Client: The target is a glutaredoxin domain-containing protein from Gammaproteobacteria: MSDITIYSRTPCGYCSLAKRLLKDRGLAFHEVDLTTQSNIERELVTRTGQRTVPQIFIGDRFIGGYTELALLIRDGRLTSMLAG

The starting nanobody, numbered sequentially rather than by an antibody scheme, is: QVQLQESGGGLVQAGGSLRLSCAASGTILSINHNGWYRQAPGKEREFVATIFSNGNAFYADSVKGRFTISRDNAKNTVYLQMNSLKPEDTAVYYCAVYNSYDVDIEYWGQGTQVTVSS

Here is the predicted structure of the unmutated complex.
């Protein structure tokens, strides 16, 4: 079972929407708040090529931000990706 | 006004290949999310593939390894390369575009028929 990780900042409207979407579905996730973690932020940008938040992962697989997550859920892909 | 025009469908023998195209006007595909869906007679429309604005692509399990979604930004066109086609792939294929700020704003093409003979 793959874990969900959200890299976020505070404040961030799309970060809040992503977390609410997962919570409404009863899905657990790990949050890494980049606001005070510049080393982690630098490493993340190198890994994904993106500076914006949220940045959402399933296991090691980068999904994107809020709207990518929403579409994967709408298309029934999220459950399959979590199972492996 | 957004318009999506699919092309490239047709009749092909099992094991063959087809490349579907979806040319868009009135929206910029590269800054939005693009997808392919299909509907066989008597069945619900089902997800085939998506390519997000960030370039990441995702596939239904039934087509993974055989189909490839891609985008040509200069032509404002999204493609579906379909290899190793099976009779079960027979369907009308639709392209869709979802607004990257509000995924409830969606546009659909009219569809293109793909028929795979055994």
């Amino acid at each position: 079972m793959s874990d969900i990780t959200i890299y976020s900042r505070t404040p961030c409207g799309y970060c809040s929407l992503a977390k609410r979407l997962l919570k409404d579905r009863g899905l657990a996730f790990h949050e890494v708040d980049l606001t005070t973690q510049s080393n982690i932020e630098r490493e993340l940008v190198t890994r994904t090529g993106q500076r914006t938040v949220p940045q959402i992962f399933i296991g090691d697989r980068f999904i994107g931000g809020y709207t990518e997550l929403a579409l994967l859920i709408r298309d029934g892909r999220l459950t399959s990706m979590l199972a492996g | 006004q957004v318009q999506l025009q699919e092309s490239g469908g047709g009749l092909v023998q099992a094991g063959g290949s087809l490349r579907l195209s979806c040319a868009a006007s009135g929206t910029i595909l590269s800054i939005n999310h693009n997808g392919w869906y299909r509907q066989a007679p008597g069945k619900e429309r089902e997800f085939v593939a998506t390519i997000f604005s960030n370039g990441n692509a995702f596939y239904a399990d039934s087509v993974k390894g055989r189909f490839t979604i891609s985008r040509d930004n200069a032509k404002n066109t999204v493609y579906l390369q379909m290899n190793s086609l099976k009779p079960e792939d027979t369907a009308v294929y639709y392209c869709a575009v979802y607004n990257s700020y509000d995924v409830d704003i969606e546009y659909w093409g009219q569809g293109t028929q793909v028929t795979v003979s055994s």

Consultant: Every structure and effect here is computed, and none has been confirmed by experiment.

Client: The first variant is V103Q, in the binder's CDR3. Val103 rests against the target's Thr67, Leu71 and Arg74, and its backbone hydrogen-bonds to that arginine. What happens?

Consultant: It comes out far behind the starting design in the prediction, with no reliable binding pose. Glutamine probably brings a polar amide to a spot that suits hydrocarbon. The starting design remains the incumbent.

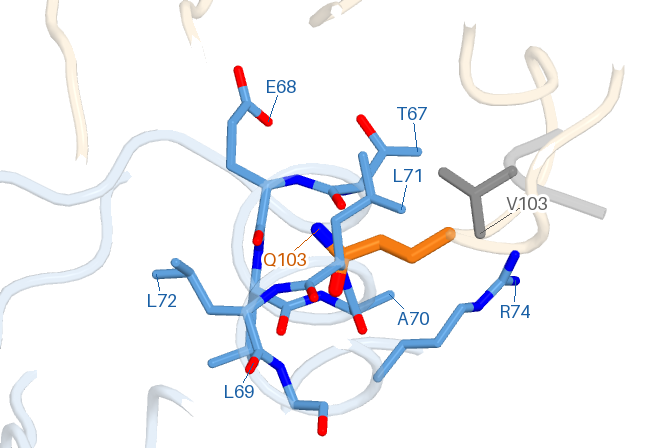
V103Q overlaid on the earlier pose near target Thr67, Leu71 and Arg74, with the old side chain gray, the new one orange and target residues blue. The close-ups each come from a single predicted structure, whose polar contacts are dashed; a bond that most other predictions lack is treated as absent in the text.

Client: What about S53N, Y59N, Y98L and V103S together? Ser53 grazes target Glu68, the Tyr59 backbone bonds to target Arg77, and Tyr98 and Val103 both lean on target Leu71.

Consultant: The predicted effect is strongly negative, and the nanobody cannot be placed with confidence. Disturbing the cover over Leu71 is a plausible cause, but no edit can be singled out.

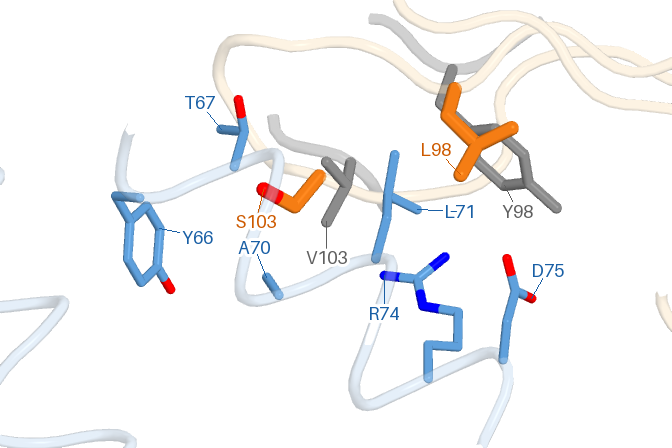
V103S and Y98L superimposed on the earlier pose, with target Thr67, Leu71 and Arg74.

Client: And Y98N alone, replacing the CDR3 tyrosine that lies against target Leu71?

Consultant: It underperforms badly in silico, and no dependable pose emerges. A short, polar asparagine likely cannot replace the broad surface that a ring offers a leucine.

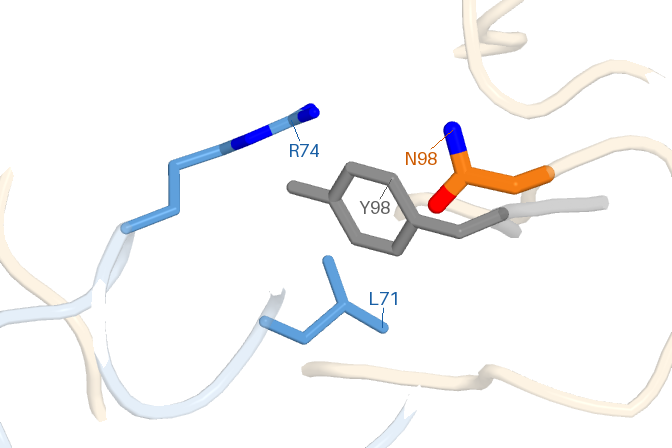
Y98N laid over the earlier pose, beside target Leu71 and Arg74.

Client: Binder Asp104 forms a salt bridge with target Arg74. How does D104S fare?

Consultant: Far behind in the prediction, with the docking left uncertain. Serine is uncharged, which suggests that pairing a carboxylate with this arginine helps hold CDR3 in place.

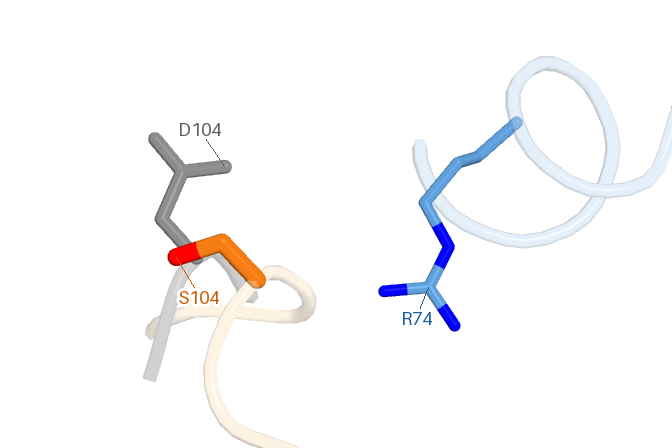
D104S with target Arg74.

Client: V103I changes the valine that meets target Thr67, Leu71 and Arg74. What does that do?

Consultant: It comes out ahead in the prediction and becomes the incumbent. Ile103 keeps the valine's contacts, including the backbone hydrogen bond, and also reaches target Ala70. Nearby, the backbone of binder Tyr101 gains a hydrogen bond to target Tyr14. The extra carbon seems to fill space along the helix while, unlike glutamine, keeping the contact nonpolar.

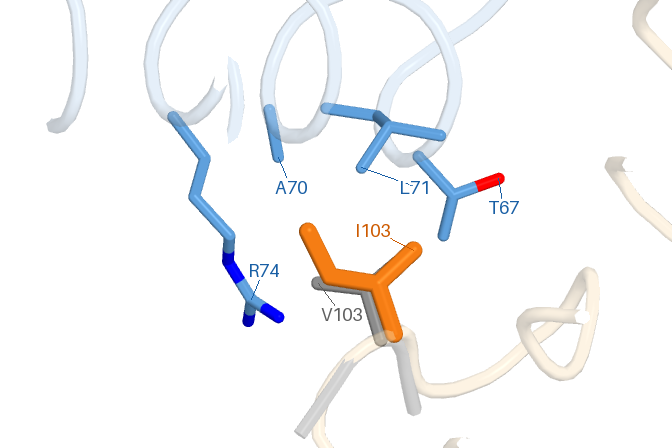
V103I among target Thr67, Ala70, Leu71 and Arg74.

Client: Next come S53I, N54K, Y101K and I103V. Ser53 brushes target Glu68, Asn54 bonds to the target's Ile63 backbone, and Tyr101 and Ile103 make the contacts you just described.

Consultant: This variant underperforms heavily in silico and yields no trustworthy pose. Reverting to valine presumably costs something, but the starting design docks with valine, so the other edits probably contribute.

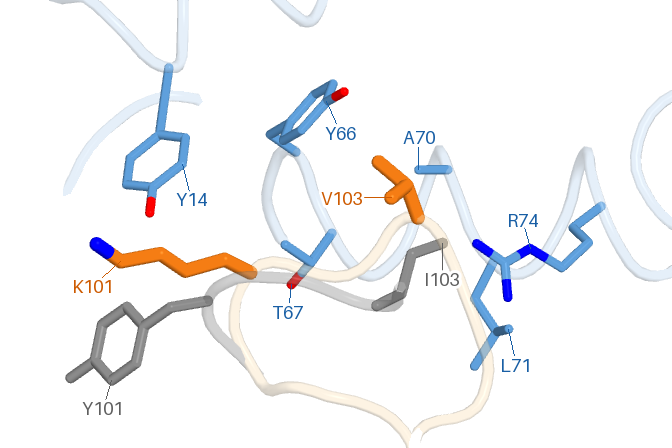
I103V and Y101K set onto the earlier pose, with target Tyr14, Thr67, Ala70 and Leu71.

Client: How about F52I, N54H, A57V and Y101L? Phe52 sits against target Glu68, Leu71 and Leu72. Asn54 bonds to target Ile63, and the backbones of Ala57 and Tyr101 bond to target Arg61 and Tyr14, respectively.

Consultant: A large negative effect is predicted, and the binding geometry is unresolved. Removing the aromatic ring from the leucines may matter, though the accompanying edits prevent a firm assignment.

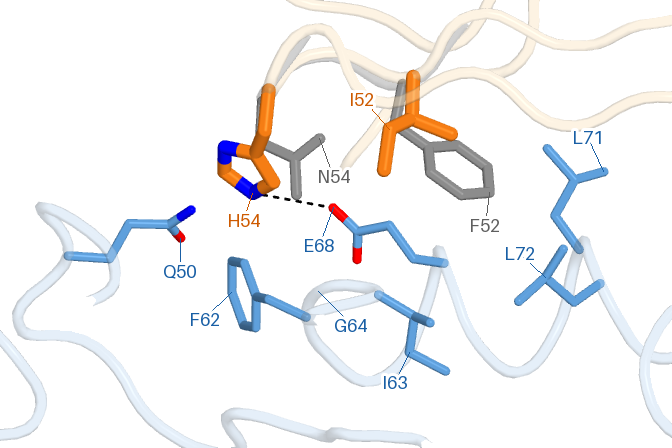
N54H and F52I near target Ile63, Glu68, Leu71 and Leu72.

Client: Another variant combines H33E, F52W, N56S and S100D. His33 bonds to target Thr67 and, like Phe52, touches target Glu68 and Leu71. Asn56 bonds to the target's Phe62 backbone, and the Ser100 backbone to Thr67.

Consultant: It falls far behind in the prediction, without a credible pose. New acidic groups may be repelled by Glu68, and tryptophan may crowd the phenylalanine's site, but these possibilities cannot be separated.

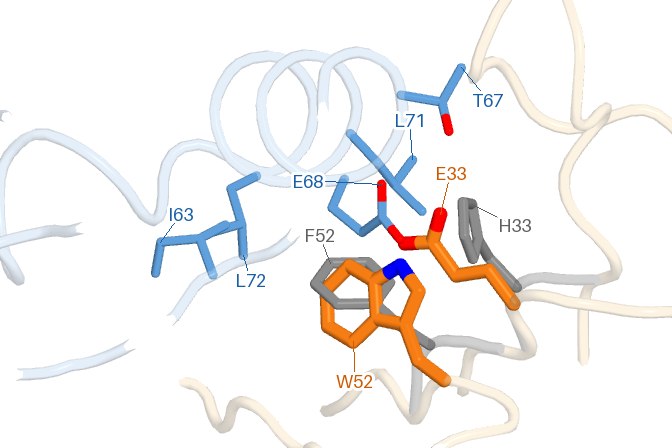
F52W and H33E overlaid on the earlier pose, facing target Thr67, Glu68, Leu71 and Leu72.

Client: What if H33N is the only edit, replacing that CDR1 histidine against target Thr67, Glu68 and Leu71?

Consultant: The predicted effect is sharply negative. Asn33 still touches Glu68 and Leu71, but its hydrogen bond moves from Thr67 to Glu68. Binder Asp104 also loses its salt bridge to target Arg74, and binder Asp61 loses a hydrogen bond to target Ser80. Such scattered losses suggest that histidine helps set how the whole nanobody sits.

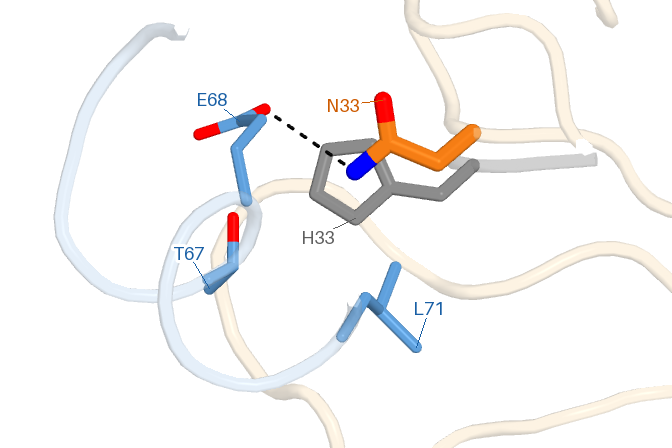
H33N with target Thr67, Glu68 and Leu71.

Client: Binder Ser100 hydrogen-bonds to target Thr67 through its backbone. What does S100K do?

Consultant: It comes out about level in the prediction, so the incumbent keeps serine. Lys100 makes the same bond, and a contact made by the main chain probably depends little on the side chain.

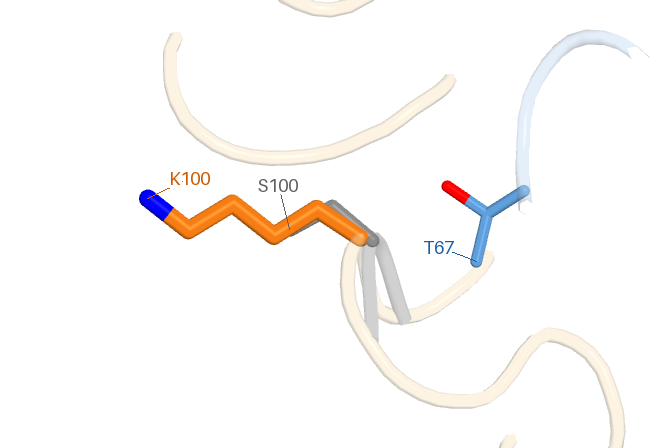
S100K beside target Thr67.

Client: And N56V, in CDR2, where the asparagine bonds to the backbone of target Phe62?

Consultant: In silico it underperforms by a wide margin. Val56 only skims Phe62, and the hydrogen bonds from binder Asn54 to target Ile63 and from binder Asp61 to target Ser80 disappear. Valine apparently gives up a polar contact without reaching far enough to pack well in its place.

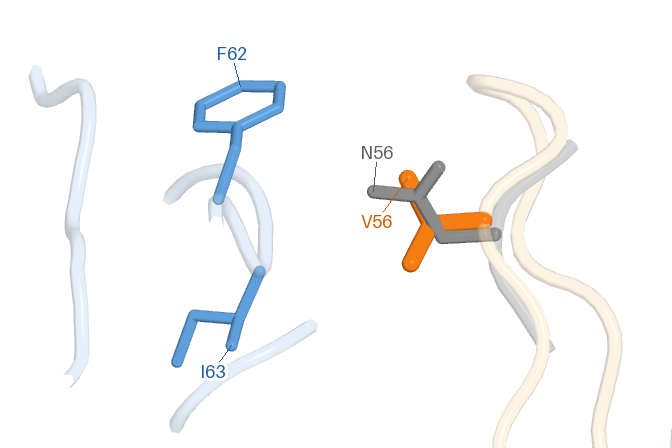
N56V next to target Phe62 and Ile63.

Client: Binder Ser53 makes only glancing contact with target Glu68. How does S53G do?

Consultant: It comes out behind in the prediction. Gly53 has no consistent contact with the target, but so small a loss hardly explains the result. Glycine may make the CDR2 loop too flexible.

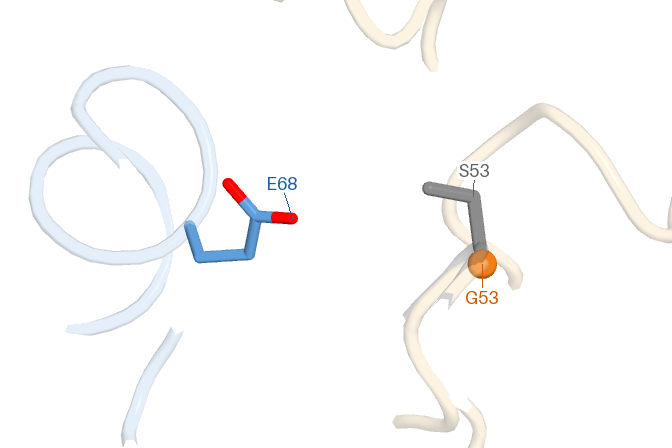
S53G near target Glu68.

Client: Now take N54G, N56L, F58Y and I103V. The asparagines bond to the target backbone at Ile63 and Phe62. Phe58 nestles among target Arg61, Ile63, Leu72 and Met81, and Ile103 lies along the helix around target Ala70.

Consultant: The predicted effect is large and negative. Gly54 makes no stable contact, Leu56 meets Ile63 while Tyr58 loses it, and Val103 no longer packs against Ala70 or Arg74. Binder Ala57 and Asp61 lose their hydrogen bonds to target Arg61 and Ser80. Tyrosine's hydroxyl may fit poorly in a largely nonpolar site, but the blame could be shared.

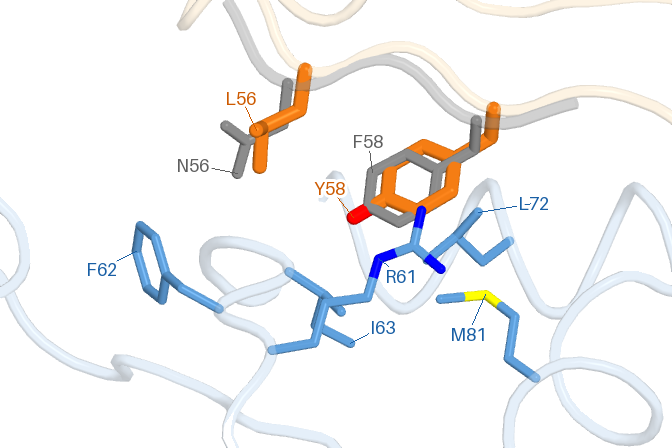
F58Y and N56L with target Arg61, Phe62, Ile63, Leu72 and Met81.

Client: What about I28T, I31S, N56L and Y98H? Ile28 and Ile31, in CDR1, have no lasting contact with the target. Asn56 bonds to the backbone of target Phe62, and Tyr98 rests on target Leu71.

Consultant: This variant outperforms the incumbent in silico, and all four edits carry forward. Leu56 packs against target Phe62 and Ile63, although binder Asn54 loses its bond to Ile63. His98 still covers Leu71, while Thr28 and Ser31 stay out of the interface. Leucine may have the reach that valine lacks, and histidine keeps a flat ring, which asparagine cannot offer. Still, no edit is isolated, and N56L also appears in the preceding variant, so the gain belongs to the set.

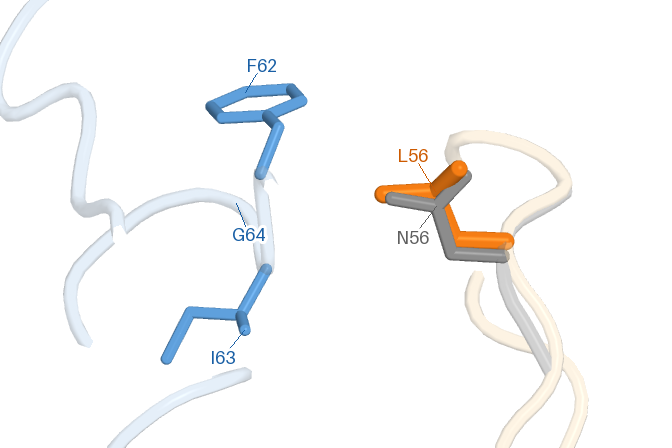
N56L alongside target Phe62, Ile63 and Gly64.

Client: On that incumbent, what does D104W do to the aspartate's pairing with target Arg74?

Consultant: Its predicted effect is negative. The salt bridge is gone, and Trp104 scarcely reaches the arginine. With both a small and a large neutral replacement falling behind, charge looks like the useful property here.

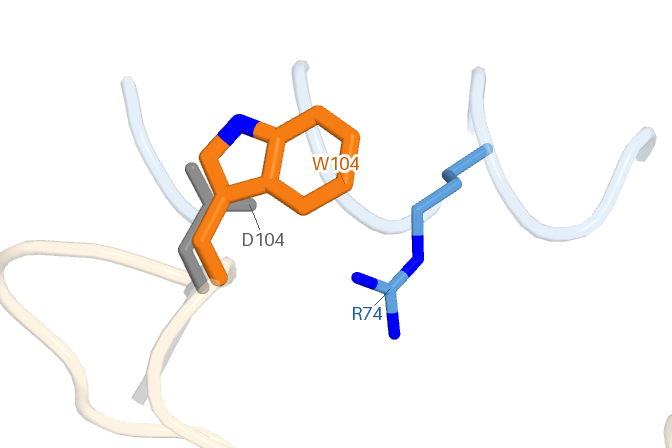
D104W beside target Arg74.

Client: And F58L, at the ring surrounded by target Arg61, Ile63, Leu72 and Met81?

Consultant: It comes out a long way behind in the prediction. Leu58 retains Leu72 and Met81 but loses Arg61 and Ile63, and binder Leu56 slips off target Phe62. Phenylalanine seems to span the gap between the target's strand and helices in a way that leucine cannot.

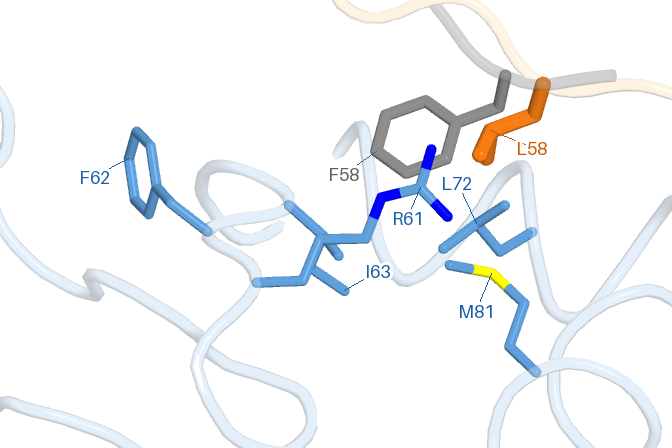
F58L amid target Arg61, Phe62, Ile63, Leu72 and Met81.

Client: Which design is best overall?

Consultant: The one carrying I28T, I31S, N56L, Y98H and V103I. It comes out far ahead of the start in the prediction, with a confidently modelled interface. Its sequence is: QVQLQESGGGLVQAGGSLRLSCAASGTTLSSNHNGWYRQAPGKEREFVATIFSNGLAFYADSVKGRFTISRDNAKNTVYLQMNSLKPEDTAVYYCAVHNSYDIDIEYWGQGTQVTVSS

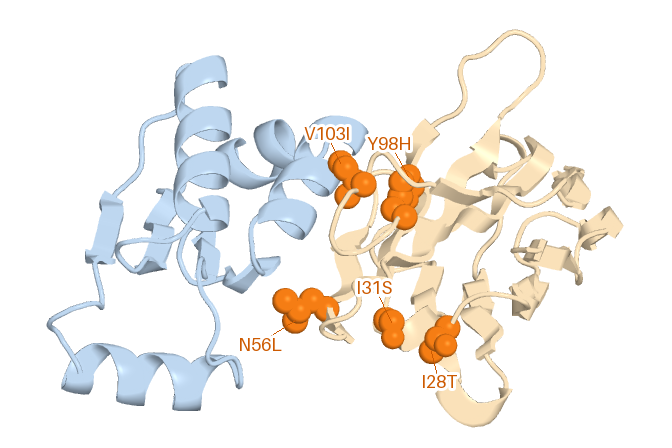
The final complex, with the target pale blue, the binder pale orange and the side chains that differ from the start as orange spheres.

Client: So what does this target want from a binder?

Consultant: The predictions favor close, mostly nonpolar packing on the target helix around Leu71 and Leu72 and on the neighboring strand from Arg61 to Ile63. Single edits support isoleucine at binder position 103, phenylalanine at 58, histidine at 33 for its bond to target Thr67, and aspartate at 104 opposite target Arg74. Position 98 appears to want a ring, either tyrosine or histidine. Binder Phe52 and Leu56 extend the packing, though their support comes only from combined edits.

Around that core, binder Glu106 also pairs with Arg74, binder Asp61 engages target Arg77 and Ser80, and the framework's Tyr37 and Phe47 meet target Asp75. No variant tests those positions.

Binder position 100 tolerates lysine. The predictions disfavor glutamine at 103, asparagine at 33 or 98, neutral residues at 104, valine at 56, leucine at 58 and glycine at 53. Being hydrophobic is apparently not enough at the packing positions: the favored side chains also have the length and shape to reach the target's surface.